# Side-chain substitutions at the interface of a SETD9 minibinder

The starting design was an 84-residue minibinder that lay against human SET domain-containing protein 9 (SETD9), mainly through its first helix and second strand. All structures and outcomes described here were computed, and no affinity was measured.

Target sequence: MPGRLLRGLWQRWRRYKYRFVPWIALNLSHNPRTLRYVPEESKDKVISDEDVLGTLLKVFQALFLNDFNKQSEILSMLPESVKSKYQDLLAVEHQGVKLLENRHQQQSTFKPEEILYKTLGFSVAQATSSLISAGKGVFVTKGLVPKGAVVSMYPGTVYQKYEPIFFQSIGNPFIFRCLDGVLIDGNDKGISKVVYRSCNGRDRLGPLKMSDSTWLTSEIHNPLAVGQYVNNCSNDRAANVCYQEFDVPAVFPIELKQYLPNIAYSYDKQSPLRCVVLVALRDINQGEELFSNYYTIVS

Starting design: SKVRVTIEGSDPEKVREIVDRAVEIAEELGGEVVIRIEITGDKLKVYIVVEGLSEEDAKRLAEEIRKIAEELGVKVEVKIKPEK

The predicted pose of the binder on its target:
């Protein structure tokens, strides 16, 4: 490569071409070209889709109930079949002004990470990585993570394999490529952040959110939605989590969708929403940093 | 006031720079930003809508975007509409 200037221009050209190349051509299963991907042999699932779904529903239900006073407006807009699940709590909430004055039925205001601990027996959070130059990482902050537990989710805007990912891909280390070519842009800054929020606003039904946008902020409501900061394993740091792909089923409770940290770029909804969870490969002790095994095709 | 921005160009670094700056200013002013990115032929088109700005702030945003676009030689269209 001639000179530093020409190398810089060549790098810009490489990034530029991916913005104008149709994603169908780049998403062919025979030619992976994402910043993060896992090998085909990693498609073996550690736990069943039913176990993933059960864990997510358990956590999201607990988060929903923890903030129930704020949820009653959302429930009033939903079908009776949904509202009937909460009829006893809605009755108490309608009397809540008097009960709140008496301090008898005060709404619990636990932090989301406390709800995670109460629900799964452990909590995770992002912090400065134990790797000197890695920036942020994700740690087990409380409790013990058992092997096979869902420990985190990879947040971001979801692009189908035929959708182009425009200049959001330039200099973006948080793009995750699924085995079938679906992409998740987990970048919480810049244009990626605004695109996610635009899609969230597009799909919103009044006060009802169809995805979680708080992973983009300093005050996240779904404490699992930190997976984009899980660092890659190395010679000195063996992987203790793996990625597992999960399609959100059509029967997913509508009132709990507000905690899904993923949203589709296209609104046509012909495909189920793809999520990616991180699953523990072994027991993980309090204080340990999470490390996964992924490869980077372009730097 | 509502500011509508359409950016069209074939140089992705210059288009990205205008988009990044527009988003930055809009958020500093407290505006609510909506963005959509498309390809038309061999050119990028970016649609930005910023809502919730005062008339004064909307004019400031429009002036900054036009200034940056002129400096970079990128085609932009900026319209300011009062909110009803």
């Amino acid at each position: 490569m001639p000179g530093r200037l020409l190398r810089g221009l060549w790098q810009r050209w490489r990034r530029y071409k991916y913005r104008f190349v149709p994603w169908i051509a780049l998403n062919l299963s025979h030619n992976p070209r994402t910043l993060r991907y896992v090998p085909e042999e990693s498609k073996d699932k550690v736990i069943s889709d039913e176990d993933v779904l059960g864990t997510l529903l358990k956590v999201f239900q607990a988060l929903f109930l923890n903030d129930f006073n704020k949820q009653s407006e959302i429930l009033s807009m939903l079908p009776e079949s949904v509202k009937s699940k909460y009829q006893d709590l809605l009755a108490v909430e309608h009397q809540g002004v008097k009960l709140l004055e008496n301090r008898h039925q005060q709404q619990s205001t636990f932090k989301p990470e406390e709800i995670l601990y109460k629900t799964l027996g452990f909590s995770v959070a992002q912090a400065t990585s134990s790797l000197i130059s890695a920036g942020k990482g994700v740690f087990v902050t409380k409790g013990l993570v058992p092997k096979g537990a869902v420990v985190s989710m990879y947040p971001g805007t979801v692009y189908q394999k035929y959708e182009p990912i425009f200049f959001q891909s330039i200099g973006n280390p948080f793009i995750f490529r699924c085995l079938d070519g679906v992409l998740i842009d987990g970048n919480d800054k810049g244009i990626s952040k605004v695109v996610y929020r635009s899609c969230n606003g597009r799909d919103r039904l009044g006060p009802l959110k169809m995805s979680d946008s708080t992973w983009l902020t300093s005050e996240i409501h779904n404490p699992l939605a930190v997976g984009q900061y899980v660092n890659n394993c190395s010679n000195d740091r063996a992987a203790n989590v793996c990625y597992q792909e999960f399609d959100v089923p059509a029967v997913f409770p509508i009132e709990l969708k507000q905690y899904l940290p993923n949203i589709a770029y296209s609104y046509d909804k012909q495909s189920p929403l793809r999520c990616v969870v991180l699953v523990a490969l072994r027991d993980i002790n309090q204080g340990e940093e999470l490390f996964s095994n992924y490869y980077t095709i372009v730097s | 006031s509502k500011v509508r921005v359409t950016i069209e160009g074939s140089d992705p670094e210059k288009v990205r720079e205008i988009v990044d700056r527009a988003v930055e200013i809009a958020e500093e002013l407290g505006g609510e930003v909506v963005i959509r990115i498309e390809i038309t032929g061999d050119k990028l088109k970016v649609y930005i809508v910023v809502e919730g700005l005062s008339e004064e702030d909307a004019k400031r945003l429009a002036e900054e975007i036009r200034k940056i676009a002129e400096e970079l030689g990128v085609k932009v269209e900026v319209k300011i509409k009062p909110e009803k």

The binder's second strand made backbone hydrogen bonds from Ile35 to target Ser198 and from Ile37 to target Tyr265. Binder Val15, Arg16, Ile37, Ile39, Leu44 and Val46 gathered around the target's Phe166 and Phe167, while binder Val19, Val23, Val33 and Ile35 covered a helical patch formed by target Ile191, Val194 and Val195. A salt bridge joined binder Glu27 to target Arg197. Each step modified the best design so far, called the working design.

## Step 1: I39Y+T40E+L44I

In the binder's second strand, Ile39 touched target Phe166 and Thr40 had no lasting contact, while Leu44 in the third strand met both target phenylalanines. The three substitutions together were predicted to stabilize the complex and were carried forward.

Tyr39 reached target Tyr18 and Pro164, Ile44 kept only Phe167, and Glu40 stayed free of the target. The longer reach at position 39 may have helped, but no substitution was tested separately.

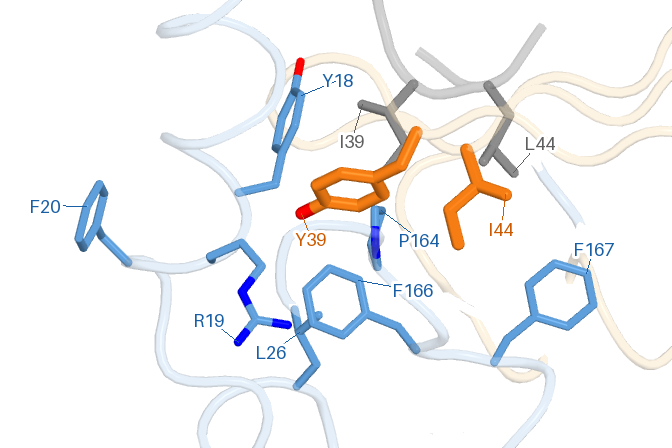
I39Y and L44I, with old side chains in gray, new ones in orange and target residues, including Tyr18, Pro164, Phe166 and Phe167, in blue. These views use one predicted model apiece and draw its polar contacts as dashes; the text counts only contacts that most of the models share.

## Step 2: V34Y

Binder Val34, in the second strand, only grazed target Ser198. Replacing it with tyrosine left predicted affinity about the same, and the substitution was set aside. The ring rested more fully against Ser198, but covering a small polar residue probably offered little hydrophobic burial.

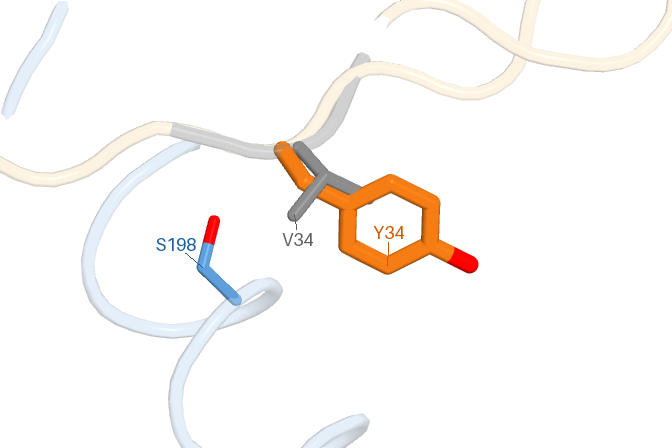
V34Y beside target Ser198.

## Step 3: V15I

Isoleucine replaced Val15 of the first helix, which had no persistent target contact in the working design. The predicted effect was slightly negative, so valine stayed. Ile15 reached target Phe167, but binder Arg16 lost its packing against that residue and its hydrogen bond to the Phe167 backbone. One contact may have come at the expense of a better one.

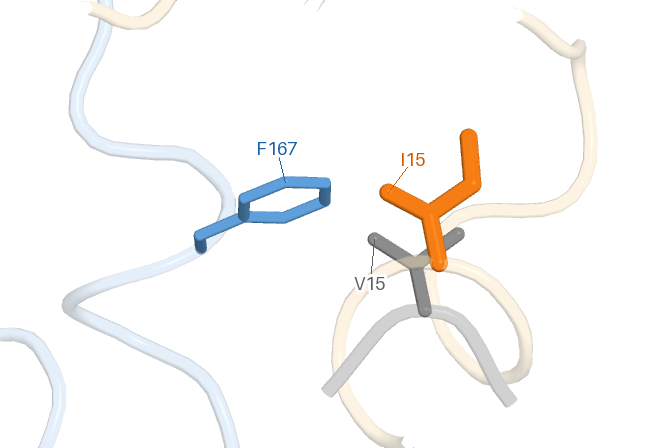
V15I beside target Phe167.

## Step 4: D11L

Binder Asp11, a loop residue with no regular partner on the target, became leucine. Predicted binding was essentially unchanged, and aspartate was retained. Leucine found no partner either, which probably left its hydrophobic surface unused.

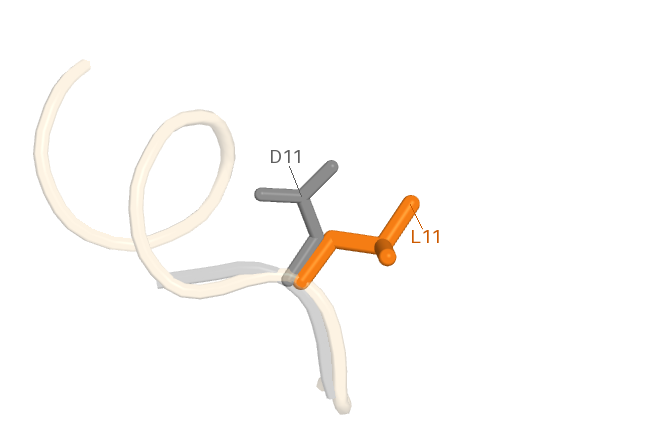
D11L, with the old binder laid onto the new pose and no target residue near enough to draw.

## Step 5: Y39W+V49T

Binder Tyr39 lay against target Tyr18 and Pro164, whereas Val49 in the third strand did not engage the target. With tryptophan and threonine in their places, the design was a poorer predicted binder and was dropped.

The pose shifted, Trp39 exchanged the tyrosine's partners for target Phe166, and Thr49 remained out of contact. The bulkier ring may have fitted badly, but the threonine could equally have been responsible.

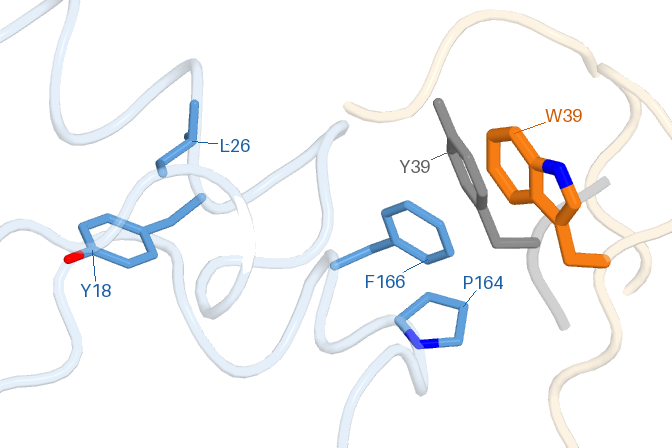
Y39W among target Tyr18, Leu26, Pro164 and Phe166.

## Step 6: E32Y

Tyrosine replaced Glu32, a second-strand binder residue without a steady target contact. Predicted affinity increased, and E32Y entered the working design. Tyr32 merely brushed target Arg197, while binder Tyr39 gained contact with target Phe167. These small changes did not clearly explain the gain.

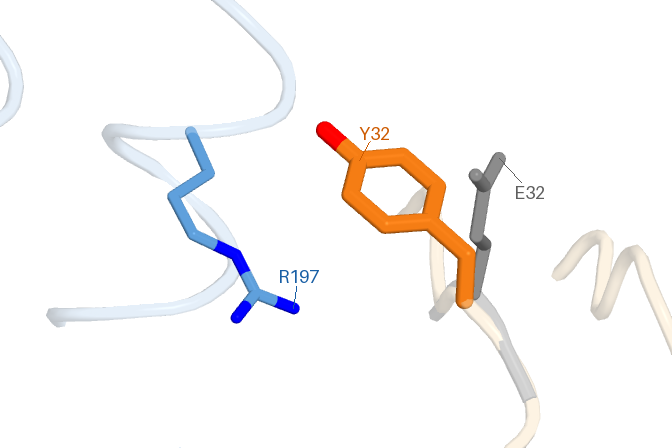
E32Y beside target Arg197.

## Step 7: R16V+D42Q

Arg16 in the binder's first helix lay across target Phe167, Ile170 and Ile191 and hydrogen-bonded to the Ile170 backbone. Binder Asp42, in a loop, formed a salt bridge with target Arg14. The predicted effect of replacing both was strongly negative, and the pair was rejected.

The binder could no longer be placed reliably, so new contacts could not be assigned. Valine has neither arginine's reach nor its side-chain hydrogen-bond donors, a plausible cause, although removing the Asp42 charge may also have mattered.

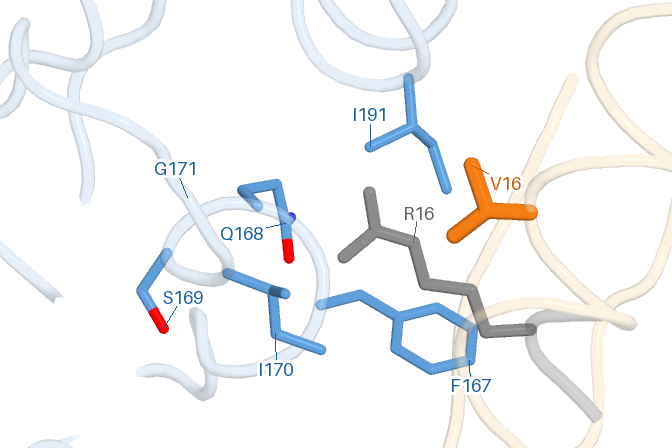
R16V with target residues including Phe167, Ile170 and Ile191.

## Step 8: V49T

Binder Val49, still outside the interface, was now changed to threonine alone. The variant was predicted to bind more weakly and was not kept.

Thr49 made no lasting target contact, but elsewhere binder Arg16 lost its hydrogen bond to target Ile170, and binder Tyr39 its packing against target Phe167. A polar hydroxyl may have disturbed the binder's own packing. The result also meant that the loss in step 5 could not be assigned to tryptophan.

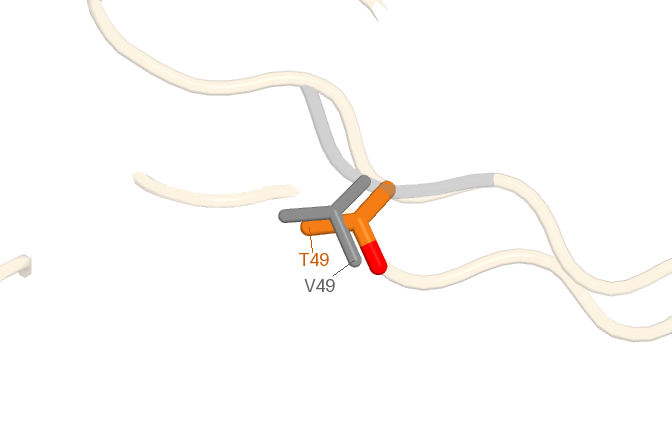
V49T, with no target residue close enough to be shown.

## Step 9: E13W

Glu13 in the binder's first helix had no consistent target partner. Tryptophan there had a neutral predicted effect and was not adopted. It reached target Ile170, but binder Arg16 and Asp20 lost contact with target Ile191, so gains and losses may have cancelled.

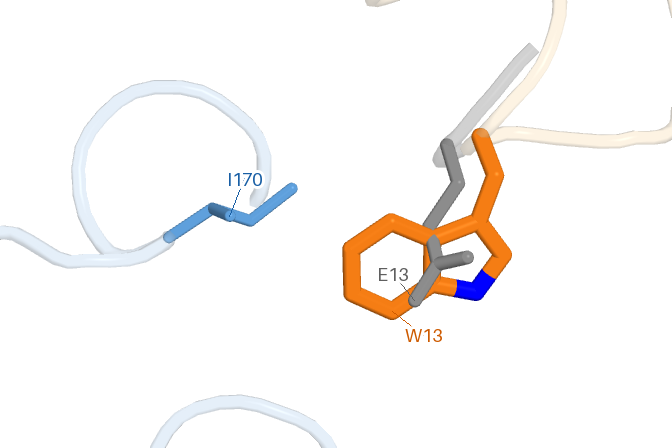
E13W beside target Ile170.

## Step 10: Y39L

Binder Tyr39 by now touched target Pro164 and Phe167 and hydrogen-bonded to Gln168 and the Phe167 backbone. Leucine gave a comparable predicted binder, and tyrosine remained. Leu39 settled against target Arg19, Pro164 and Phe166, while binder Gly41 gained a backbone hydrogen bond to that arginine. Alternative contacts could apparently make up for the ring and its hydroxyl.

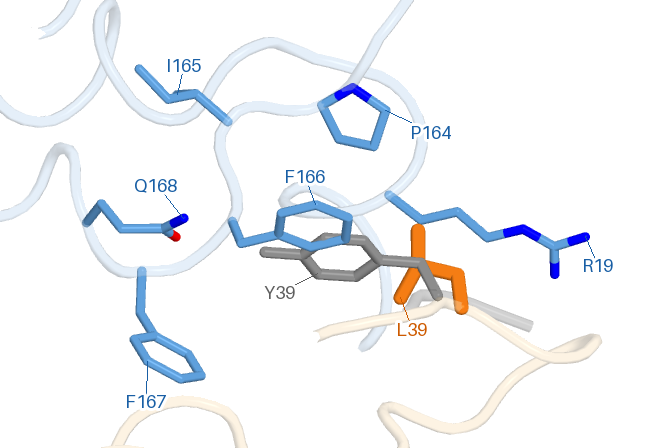
Y39L with target residues including Arg19, Pro164, Phe166 and Phe167.

## Step 11: V15I+V23I+V34Y

Three binder valines were enlarged together. In the first helix, Val15 now touched target Phe167 and Val23 skimmed target Val194, while Val34 in the second strand just reached target Ser198. The resulting design was predicted to bind more tightly and became the working design.

Ile15 stayed on Phe167, Ile23 covered target Ile191 and Val194, and Tyr34 lay against Ser198. Binder Ile35 also gained contact with Ile191. Fuller coverage of the hydrophobic helical patch was a plausible reason, since neither V15I nor V34Y had helped alone. However, those steps used an earlier working design, and V23I was never isolated.

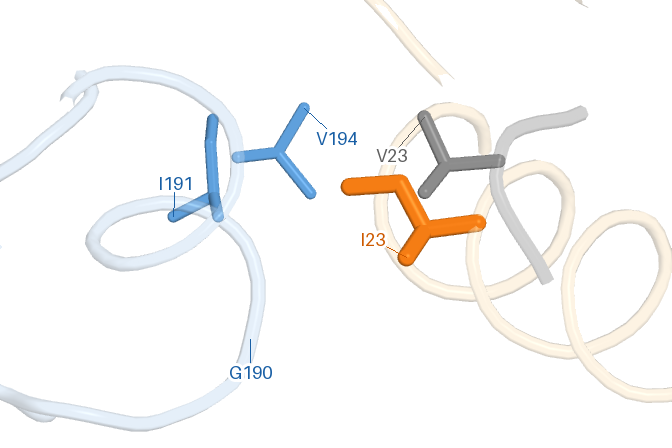
V23I beside target Gly190, Ile191 and Val194.

## Step 12: I44W

Ile44 in the binder's third strand no longer held a steady target contact. Predicted affinity hardly moved with tryptophan, so isoleucine stayed. Trp44 met target Phe166 and Phe167, but binder Arg16 lost its hydrogen bond to target Ile170 and binder Tyr39 left target Pro164, possibly offsetting the added burial.

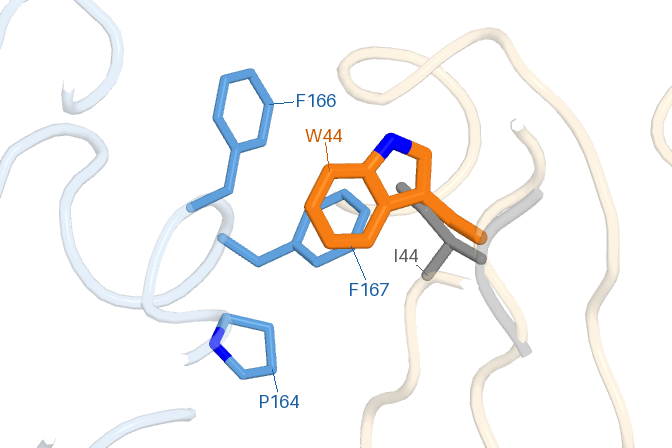
I44W beside target Pro164, Phe166 and Phe167.

## Step 13: Y32E

Binder Tyr32, by then without a persistent target contact, was returned to glutamate. The reversal was predicted neither to stabilize nor to destabilize the complex appreciably, and tyrosine was kept. Glu32 made only glancing contact with target Arg197. The advantage seen in step 6 may therefore have depended on the surrounding sequence.

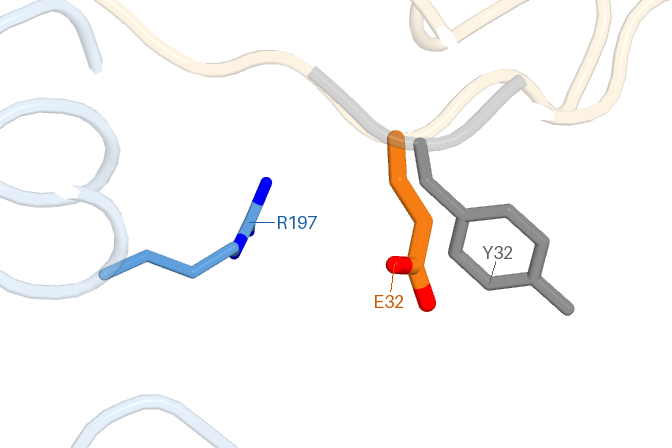
Y32E beside target Arg197.

## Step 14: V19I+I44W

Val19 in the binder's first helix bridged target Phe167 and Ile191, while binder Ile44 had no regular partner. Enlarging both left predicted binding much as it was, and neither substitution was retained.

Trp44 spread over target Tyr18, Pro164, Phe166 and Phe167, but Ile19 kept only Ile191. The binder also lost the Arg16 hydrogen bond to target Ile170 and the Glu27 salt bridge to target Arg197. Added bulk again seemed to trade existing contacts for new ones.

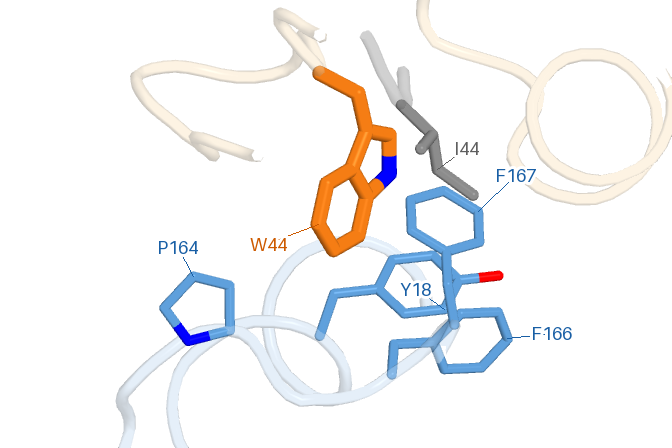
I44W among target Tyr18, Pro164, Phe166 and Phe167.

## The final design: V15I+V23I+E32Y+V34Y+I39Y+T40E+L44I

The best design overall came from step 11. It was a far better predicted binder than the starting design, and its interface was modelled with confidence.

Final design: SKVRVTIEGSDPEKIREIVDRAIEIAEELGGYVYIRIEYEGDKIKVYIVVEGLSEEDAKRLAEEIRKIAEELGVKVEVKIKPEK

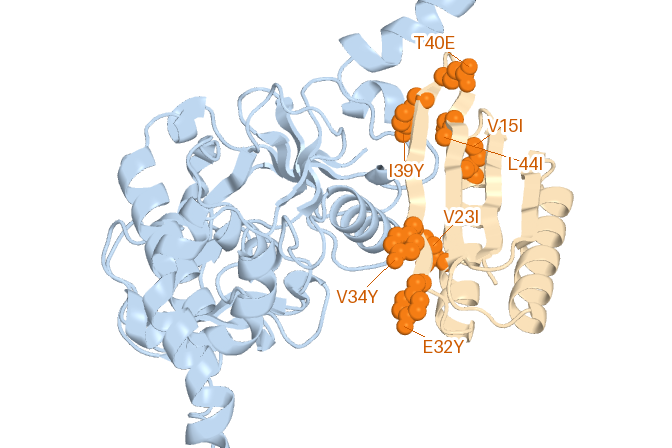
The whole final complex, with the target in pale blue, the binder in pale orange and side chains that differ from the start as orange spheres.

The predictions favored a binder that covered two hydrophobic patches on SETD9. Target Phe167 was surrounded by nonpolar binder residues Pro12, Ile15, Val19, Ile37 and Val46, and by Arg16, whose long side chain also donated hydrogen bonds to the target backbone. The target's Ile191, Val194 and Val195 suited branched aliphatic side chains at binder positions 19, 23, 33 and 35. Backbone hydrogen bonds from binder Ile35 and Ile37 held the second strand, and an acidic residue at position 27 paired with target Arg197. At binder position 39, tyrosine and leucine both reached target Pro164 and served about equally.

The predictions disfavored threonine in place of binder Val49, despite its lack of target contact, and above all the joint replacement of binder Arg16 and Asp42. Tryptophan at binder positions 13 and 44 brought no predicted gain, which suggests that extra bulk is worth little against this target when it displaces contacts already in place.